Designing a nanobody against a Sel1 repeat family protein

Our target is a Sel1 repeat family protein from Betaproteobacteria, possibly just one domain of it: MLTPLAEQGDGPAMWMLASMPMVRDRALSDQDFDRLHRQRAEEAARQGSAEAMFFLGCELDQEPTVAESSRYFQEAAALGHTYAKWCHGLNMLSGRGVDRNETQGLTLIREAAAEKFEGAIQFLSHAYAQGSYGFPKSTELAAEWWAKLKDKDVIPF

Our starting nanobody, numbered sequentially along its chain, is: EVQLAESGGGLVEPGGSLRLSCAASGRSIIYMPMGWGRQAPGKQRELVATILFDGTTNYVDSVKGRFTISRDNAKNTVYLQMNSLKPEDTAVYYCNARYWDYGGRQRDSWGQGTQVTVSS

Here is the predicted structure of the unmutated complex.
């Protein structure tokens, strides 16, 4: 299944194959293995794998590559990657690696929450509880969002 | 995956202070809620302080006003300043990160713990 799709240039299949566990060649150093894996992720990302884009965003999320990291999160988010919407949304709120844009950042966070990303749900609950980011302060809306969390062993806002 | 390493525990007299540190590696903590939990002998681990990605903090009632959680995103580190310590604060303290794996499933990562003992 995956091999024929990857040979046809399907980015998601290329990334799934690159990510599968395989017997590590003991002659490869950790650095050589990481470099090869990174190169395959970059190729899969060029071929449309939002998961590979997200992986690269995480790997580059430090100076001096924060701007490149943000671009990968942006590209993955544009393809519908929920976790990347969360990361890119937060980056846009703060201006990390991308120009600050609260409106678009909040739009991405709302999309991630609608897709049931629990970090984004927690964000919205908190924003209503505090009246942050231009949200109306509303204990009722904060509680409604809080109730959507599956794991409630965190300290409530 | 995120790795957490706690330090700063020790033996202290009642009313004393300690500052715990949690060094994170593997991923930037900037996108994650972070926290401190504790486990006293014979009890379940409980979260006592949390800090969100925007710096907002929350505490359980038993530590409010005495404990302060903070984060330094540039150092990828979270702190717990514990003041006015009481014997009931005696526990192993664990750093917590709430993150999401590549499949989008929520995970908790916990460190190895650091012992805090308040003599009675």

Every structure and binding effect here is a computed prediction, and none is measured.

1. We begin with Arg98Gln in the binder's CDR3, where the arginine forms a salt bridge with the target's Asp151. Where this swap is made, predicted affinity is essentially preserved. The glutamine only grazes the target's Val154, so the salt bridge seems dispensable. We keep the starting design as the running best.

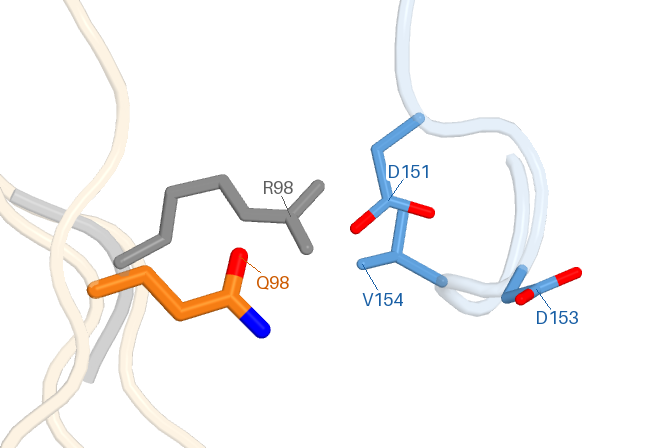
Arg98Gln near the target's Asp151, Asp153 and Val154, with the old side chain gray, the new one orange and target residues blue. These views use one predicted model apiece and draw its polar contacts as dashes; only those that persist from model to model count as bonds in the text.

2. Next is Tyr31Trp, in CDR1. The tyrosine hydrogen-bonds to the target's Asp61 and Asn91, packs against them and Phe73, Cys87 and Leu90, and makes a backbone hydrogen bond with Trp86. This swap, compared with the running best, is predicted to reduce affinity sharply. No reliable pose emerges. Tryptophan is bulkier and lacks the hydroxyl, so it probably cannot match this pocket. We keep the tyrosine.

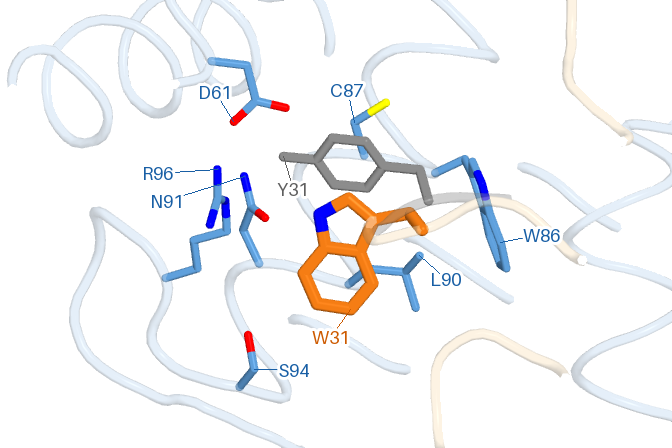
Tyr31Trp, laid onto the earlier pose, near the target's Asp61, Trp86 and Asn91.

3. Tyr31Leu puts a smaller side chain in place of that same hydrogen-bonding, closely packed ring. Once it is introduced, the modelled interaction weakens greatly. Again the binder's placement is uncertain. Leucine is hydrophobic, but presumably cannot satisfy the pocket's polar groups. Tyr31 stays.

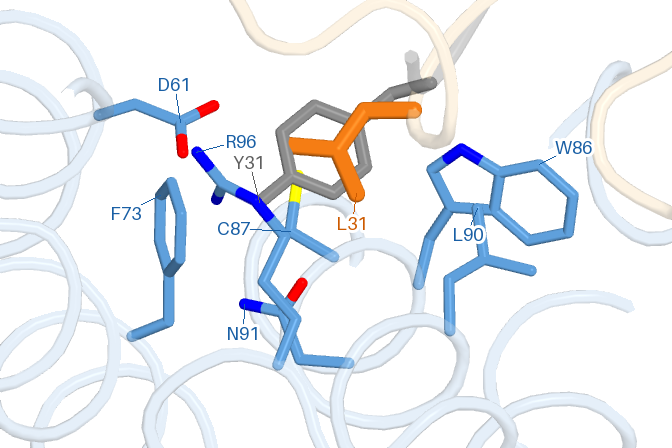
Tyr31Leu near the target's Asp61, Phe73, Leu90 and Asn91.

4. Now take Tyr59Trp, in CDR2, where the tyrosine just brushes the target's Ile155. The swap has no appreciable effect on predicted binding. The tryptophan finds no lasting contact, suggesting that this position lies outside the working interface. The running best is unchanged.

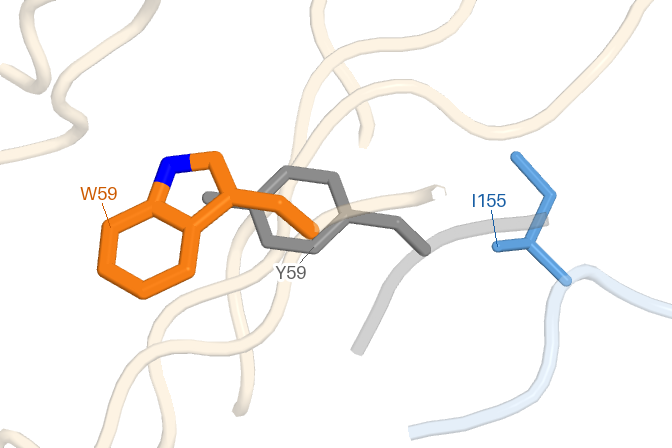
Tyr59Trp beside the target's Ile155.

5. Asp101Tyr replaces a CDR3 residue that has no steady contact with the target. With this swap, the binder's predicted affinity slips. There is no trustworthy pose, and the contacts offer no explanation, though the aspartate may help shape its loop. We keep Asp101.

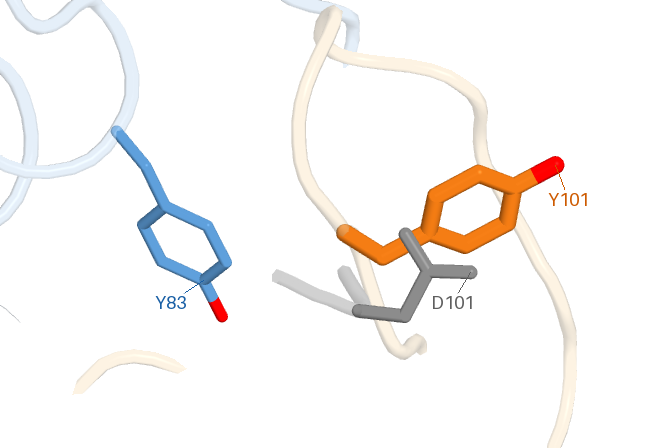
Asp101Tyr near the target's Tyr83.

6. Back in CDR2, we try Leu52Tyr. The leucine packs against the target's His126 and Phe157. This swap, compared with the running best, is predicted to enhance affinity. The tyrosine keeps the same partners, and a flat ring plausibly suits these aromatic neighbours better. Elsewhere, the binder's Asp54 gains a hydrogen bond to the target's Ser132, while the binder's Tyr31 loses touch with Phe73. This becomes the running best.

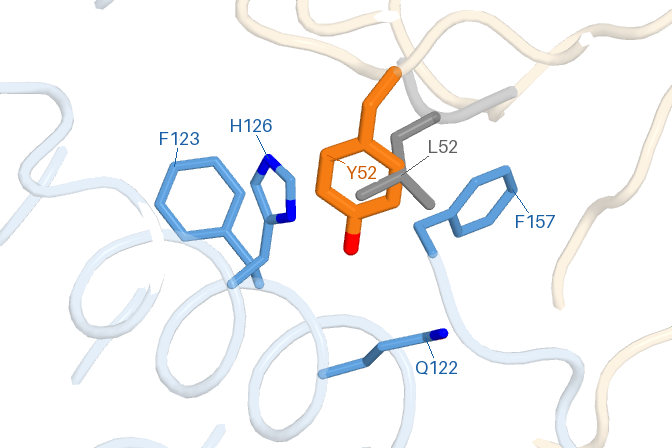
Leu52Tyr among the target's Gln122, Phe123, His126 and Phe157.

7. Met32Tyr changes a CDR1 residue with no persistent target contact. Once it is introduced, the predicted interaction strengthens. The tyrosine makes no steady contact either, but other binder residues do: Arg27 forms a salt bridge with the target's Asp61, Ser28 packs against Arg96, and Phe53 against Leu90. The benefit is probably indirect, perhaps through the way CDR1 sits. We carry Tyr32 forward alongside Tyr52.

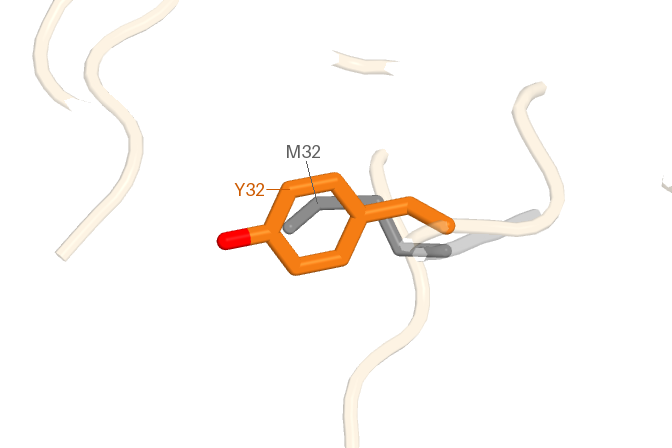
Met32Tyr, with no target residue close enough to draw.

8. Now consider Tyr52Arg. In the running best, this tyrosine packs against the target's Phe123, His126 and Phe157, and hydrogen-bonds to the backbone of Phe123. The swap severely weakens predicted binding and leaves no dependable pose. A flexible, charged side chain is probably a poor match for an aromatic patch that accepts leucine and prefers tyrosine. Tyr52 stays.

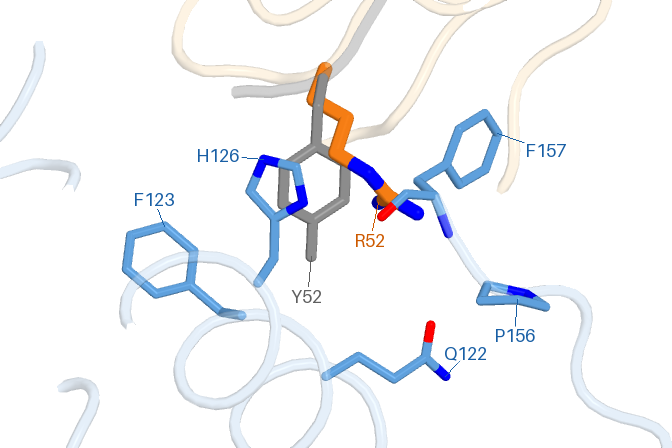
Tyr52Arg, laid onto the earlier pose, near the target's Phe123, His126 and Phe157.

9. Close by in CDR2 is Thr50Asp, where the threonine rests against the target's Phe157. Where this swap is made, computed affinity drops. The aspartate holds no contact, the binder's Pro33 and Tyr52 also let go of Phe157, and Tyr52 loses its hydrogen bond to Phe123. A new backbone hydrogen bond between the binder's Gln106 and the target's Glu118 does not compensate. The charge likely disturbs this nonpolar packing, and we keep Thr50.

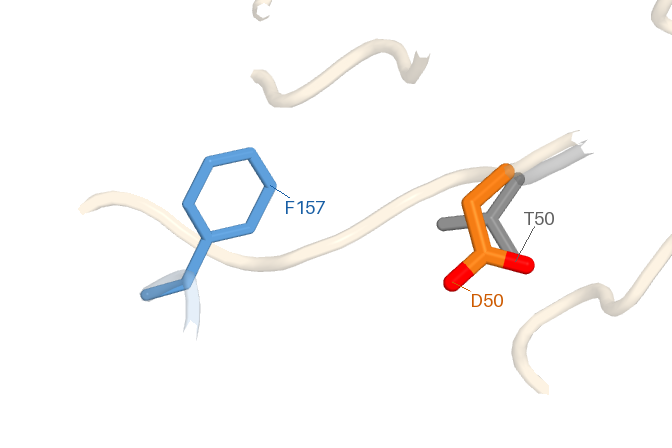
Thr50Asp beside the target's Phe157.

10. Phe53Pro, also in CDR2, replaces a ring that packs against the target's Trp86, Leu90 and Phe123, at a residue with a backbone hydrogen bond to Tyr133. Compared with the running best, it is predicted to enhance affinity. The proline touches only Trp86, and the pose shifts. The binder's Tyr31 regains Phe73 and its backbone hydrogen bond with Trp86, and the framework's Leu47 meets the target's Ile155. Meanwhile Tyr31 loses Leu90, and the binder's Arg27 salt bridge and Ser28 packing disappear. A smaller, stiffer residue may let the whole binder seat better. This is our new running best.

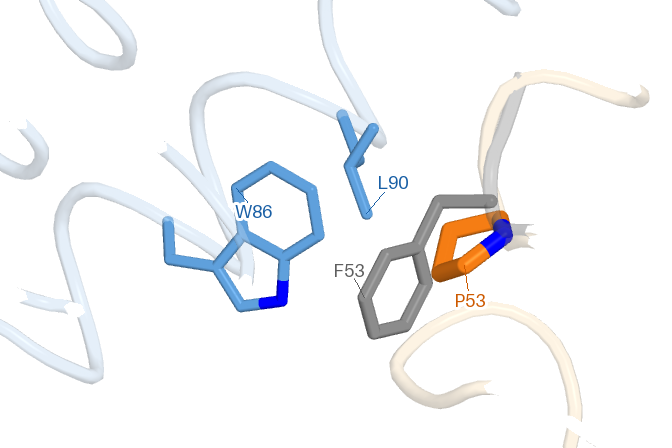
Phe53Pro near the target's Trp86 and Leu90, with the old binder laid onto the new pose.

11. Tyr31Phe removes just the hydroxyl from the CDR1 tyrosine, which still hydrogen-bonds to the target's Asp61 and Asn91 and packs against Phe73 and Cys87. Once it is introduced, the modelled interaction weakens dramatically. The phenylalanine retains the packing and the backbone bond with Trp86, and even adds Leu90, while the binder's Asn58 gains a hydrogen bond to the backbone of the target's Pro156. But the bonds to Asp61 and Asn91 are gone. That points to the hydroxyl, which tryptophan and leucine also lack, as the crucial feature. We keep Tyr31.

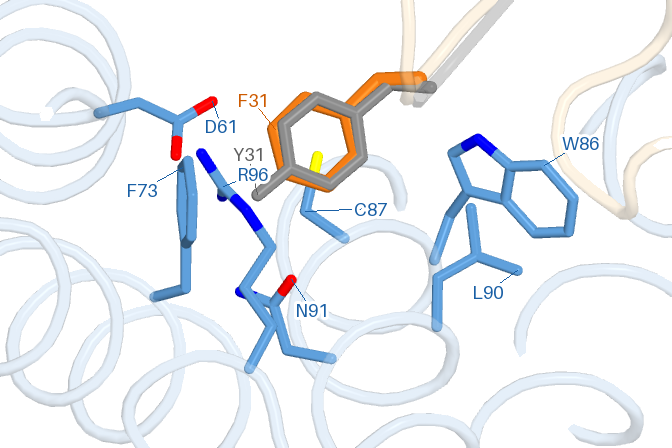
Tyr31Phe near the target's Asp61, Phe73, Cys87 and Asn91.

12. Tyr99Phe makes the same chemical change in CDR3, at a residue without steady target contact. It weakens predicted binding. The phenylalanine makes no lasting contact either, but the binder's Tyr102 loses the target's Phe55 and Cys58, Tyr52 loses Gln122, and Arg105 approaches the like-charged Lys150. The binder's Tyr31 and Tyr32 gain contacts with the target's Leu90 and Tyr83, respectively, apparently to little avail. Perhaps the hydroxyl helps position CDR3. Tyr99 stays.

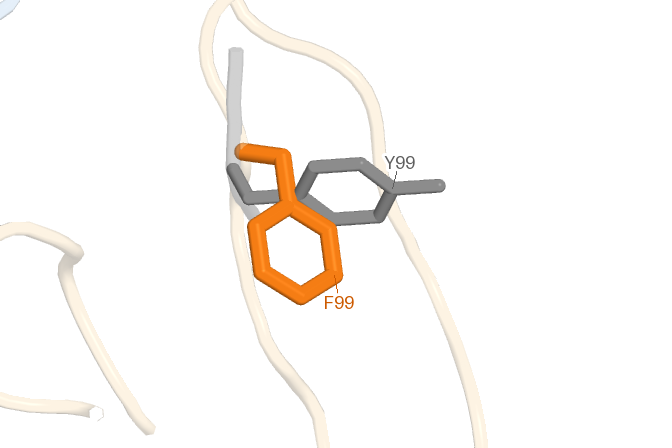
Tyr99Phe, with no target residue close enough to draw.

13. In CDR1 we try Pro33Ile, where the proline only skims the target's Gln122. With this swap, predicted affinity is roughly preserved. The isoleucine packs against Gln122 and the pose moves. The binder's Tyr31 picks up the target's Leu90 and Tyr52 picks up Phe123, but Asp54 trades His126 for Tyr133, and Thr56 loses its hydrogen bond to Gln130. Gains and losses seem to cancel, and we keep Pro33.

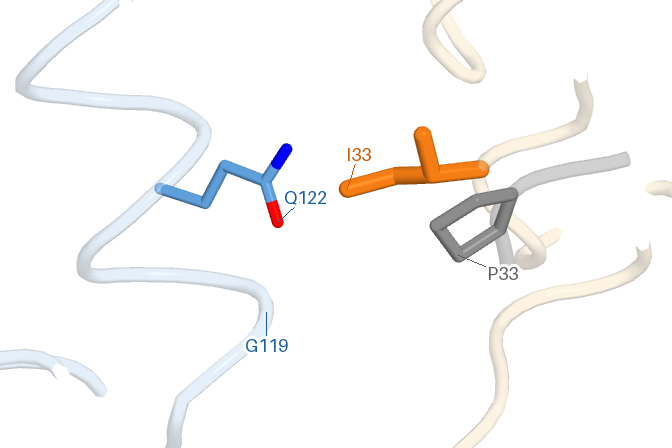
Pro33Ile near the target's Gly119 and Gln122.

14. Gly104Pro alters a CDR3 residue that holds no contact with the target. Compared with the running best, it is predicted to reduce affinity. The proline stays out of contact too. The binder's Arg27 reaches the target's Cys58, but Tyr102 loses its hydrogen bond to Glu59. Proline may forbid a loop shape that glycine allows, so Gly104 remains.

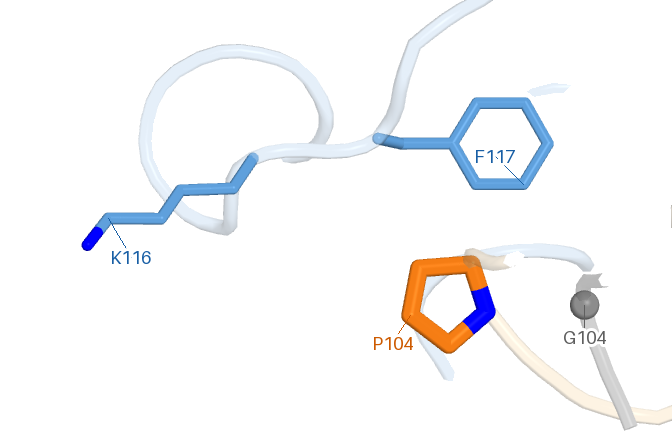
Gly104Pro near the target's Lys116 and Phe117.

15. Trp100Val shrinks a CDR3 residue that packs against the target's Tyr83, Phe117, Glu118 and Gly119 and makes a backbone hydrogen bond with Tyr83. Once it is introduced, the predicted interaction persists almost unaltered. Valine keeps that bond and the packing against Phe117. Elsewhere contacts are exchanged: the binder's Tyr32 gains a hydrogen bond to Tyr83, for example, while Pro53 loses the target's Trp86. The backbone may matter more here than the large ring. The running best keeps Trp100.

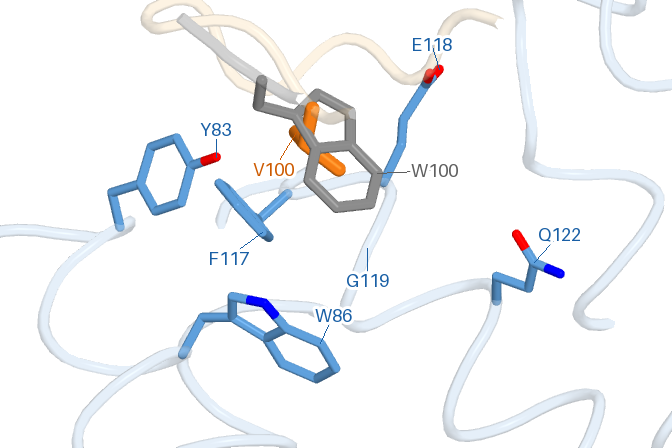
Trp100Val near the target's Tyr83, Phe117, Glu118 and Gly119.

16. Tyr59His returns us to the CDR2 tyrosine that lightly touches the target's Ile155. The swap has no real effect on computed binding. Like tryptophan, histidine makes no sustained contact, which again suggests a peripheral position. We keep Tyr59.

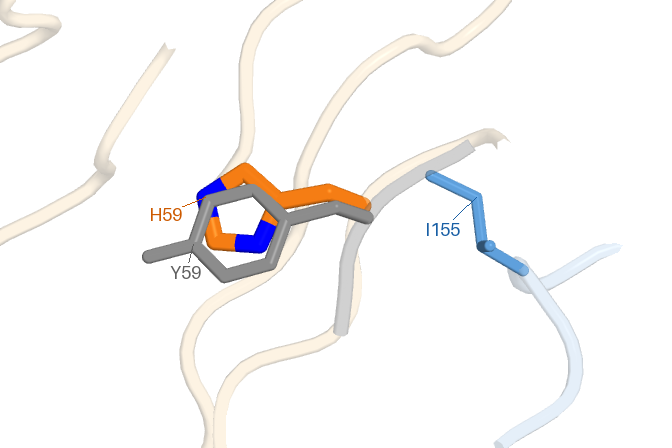
Tyr59His beside the target's Ile155.

Our best design overall carries Met32Tyr, Leu52Tyr and Phe53Pro. It has a confidently modelled interface and is predicted to bind far better than the starting nanobody: EVQLAESGGGLVEPGGSLRLSCAASGRSIIYYPMGWGRQAPGKQRELVATIYPDGTTNYVDSVKGRFTISRDNAKNTVYLQMNSLKPEDTAVYYCNARYWDYGGRQRDSWGQGTQVTVSS

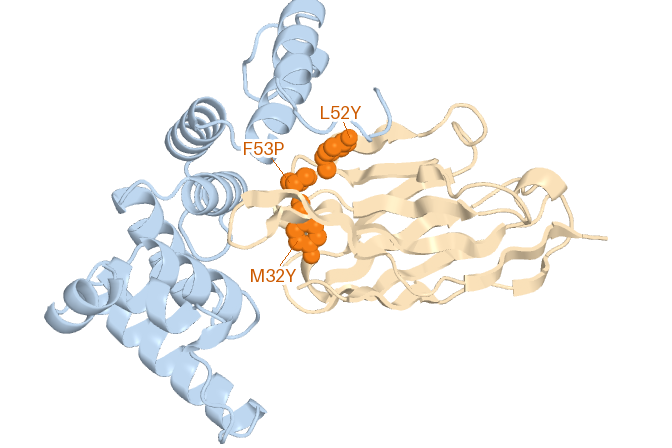
The final complex, with the target pale blue, the binder pale orange and the changed side chains as orange spheres.

So what does this target want? Above all, the predictions favor tyrosine at binder position 31, hydrogen-bonding to the target's Asp61 and Asn91. They also favor tyrosine at 52, against the target's Gln122, His126 and Trp146 in the final pose, a compact proline at 53 against Trp86, and tyrosine at 32, which seems to act indirectly.

In CDR3, the binder's Tyr102 packs against the target's Phe54, Phe55 and Cys58 and bonds to Glu59. It is never swapped, but predicted binding falls in both designs that disturb it. Positions 33, 59, 98 and 100 tolerate the swaps tried.

The predictions argue against losing the hydroxyl at 31 and against charges like Asp50 or Arg52 beside the target's aromatic patch. They also favor leaving the binder's Tyr99, Asp101 and Gly104 alone, even though these make no steady contact with the target.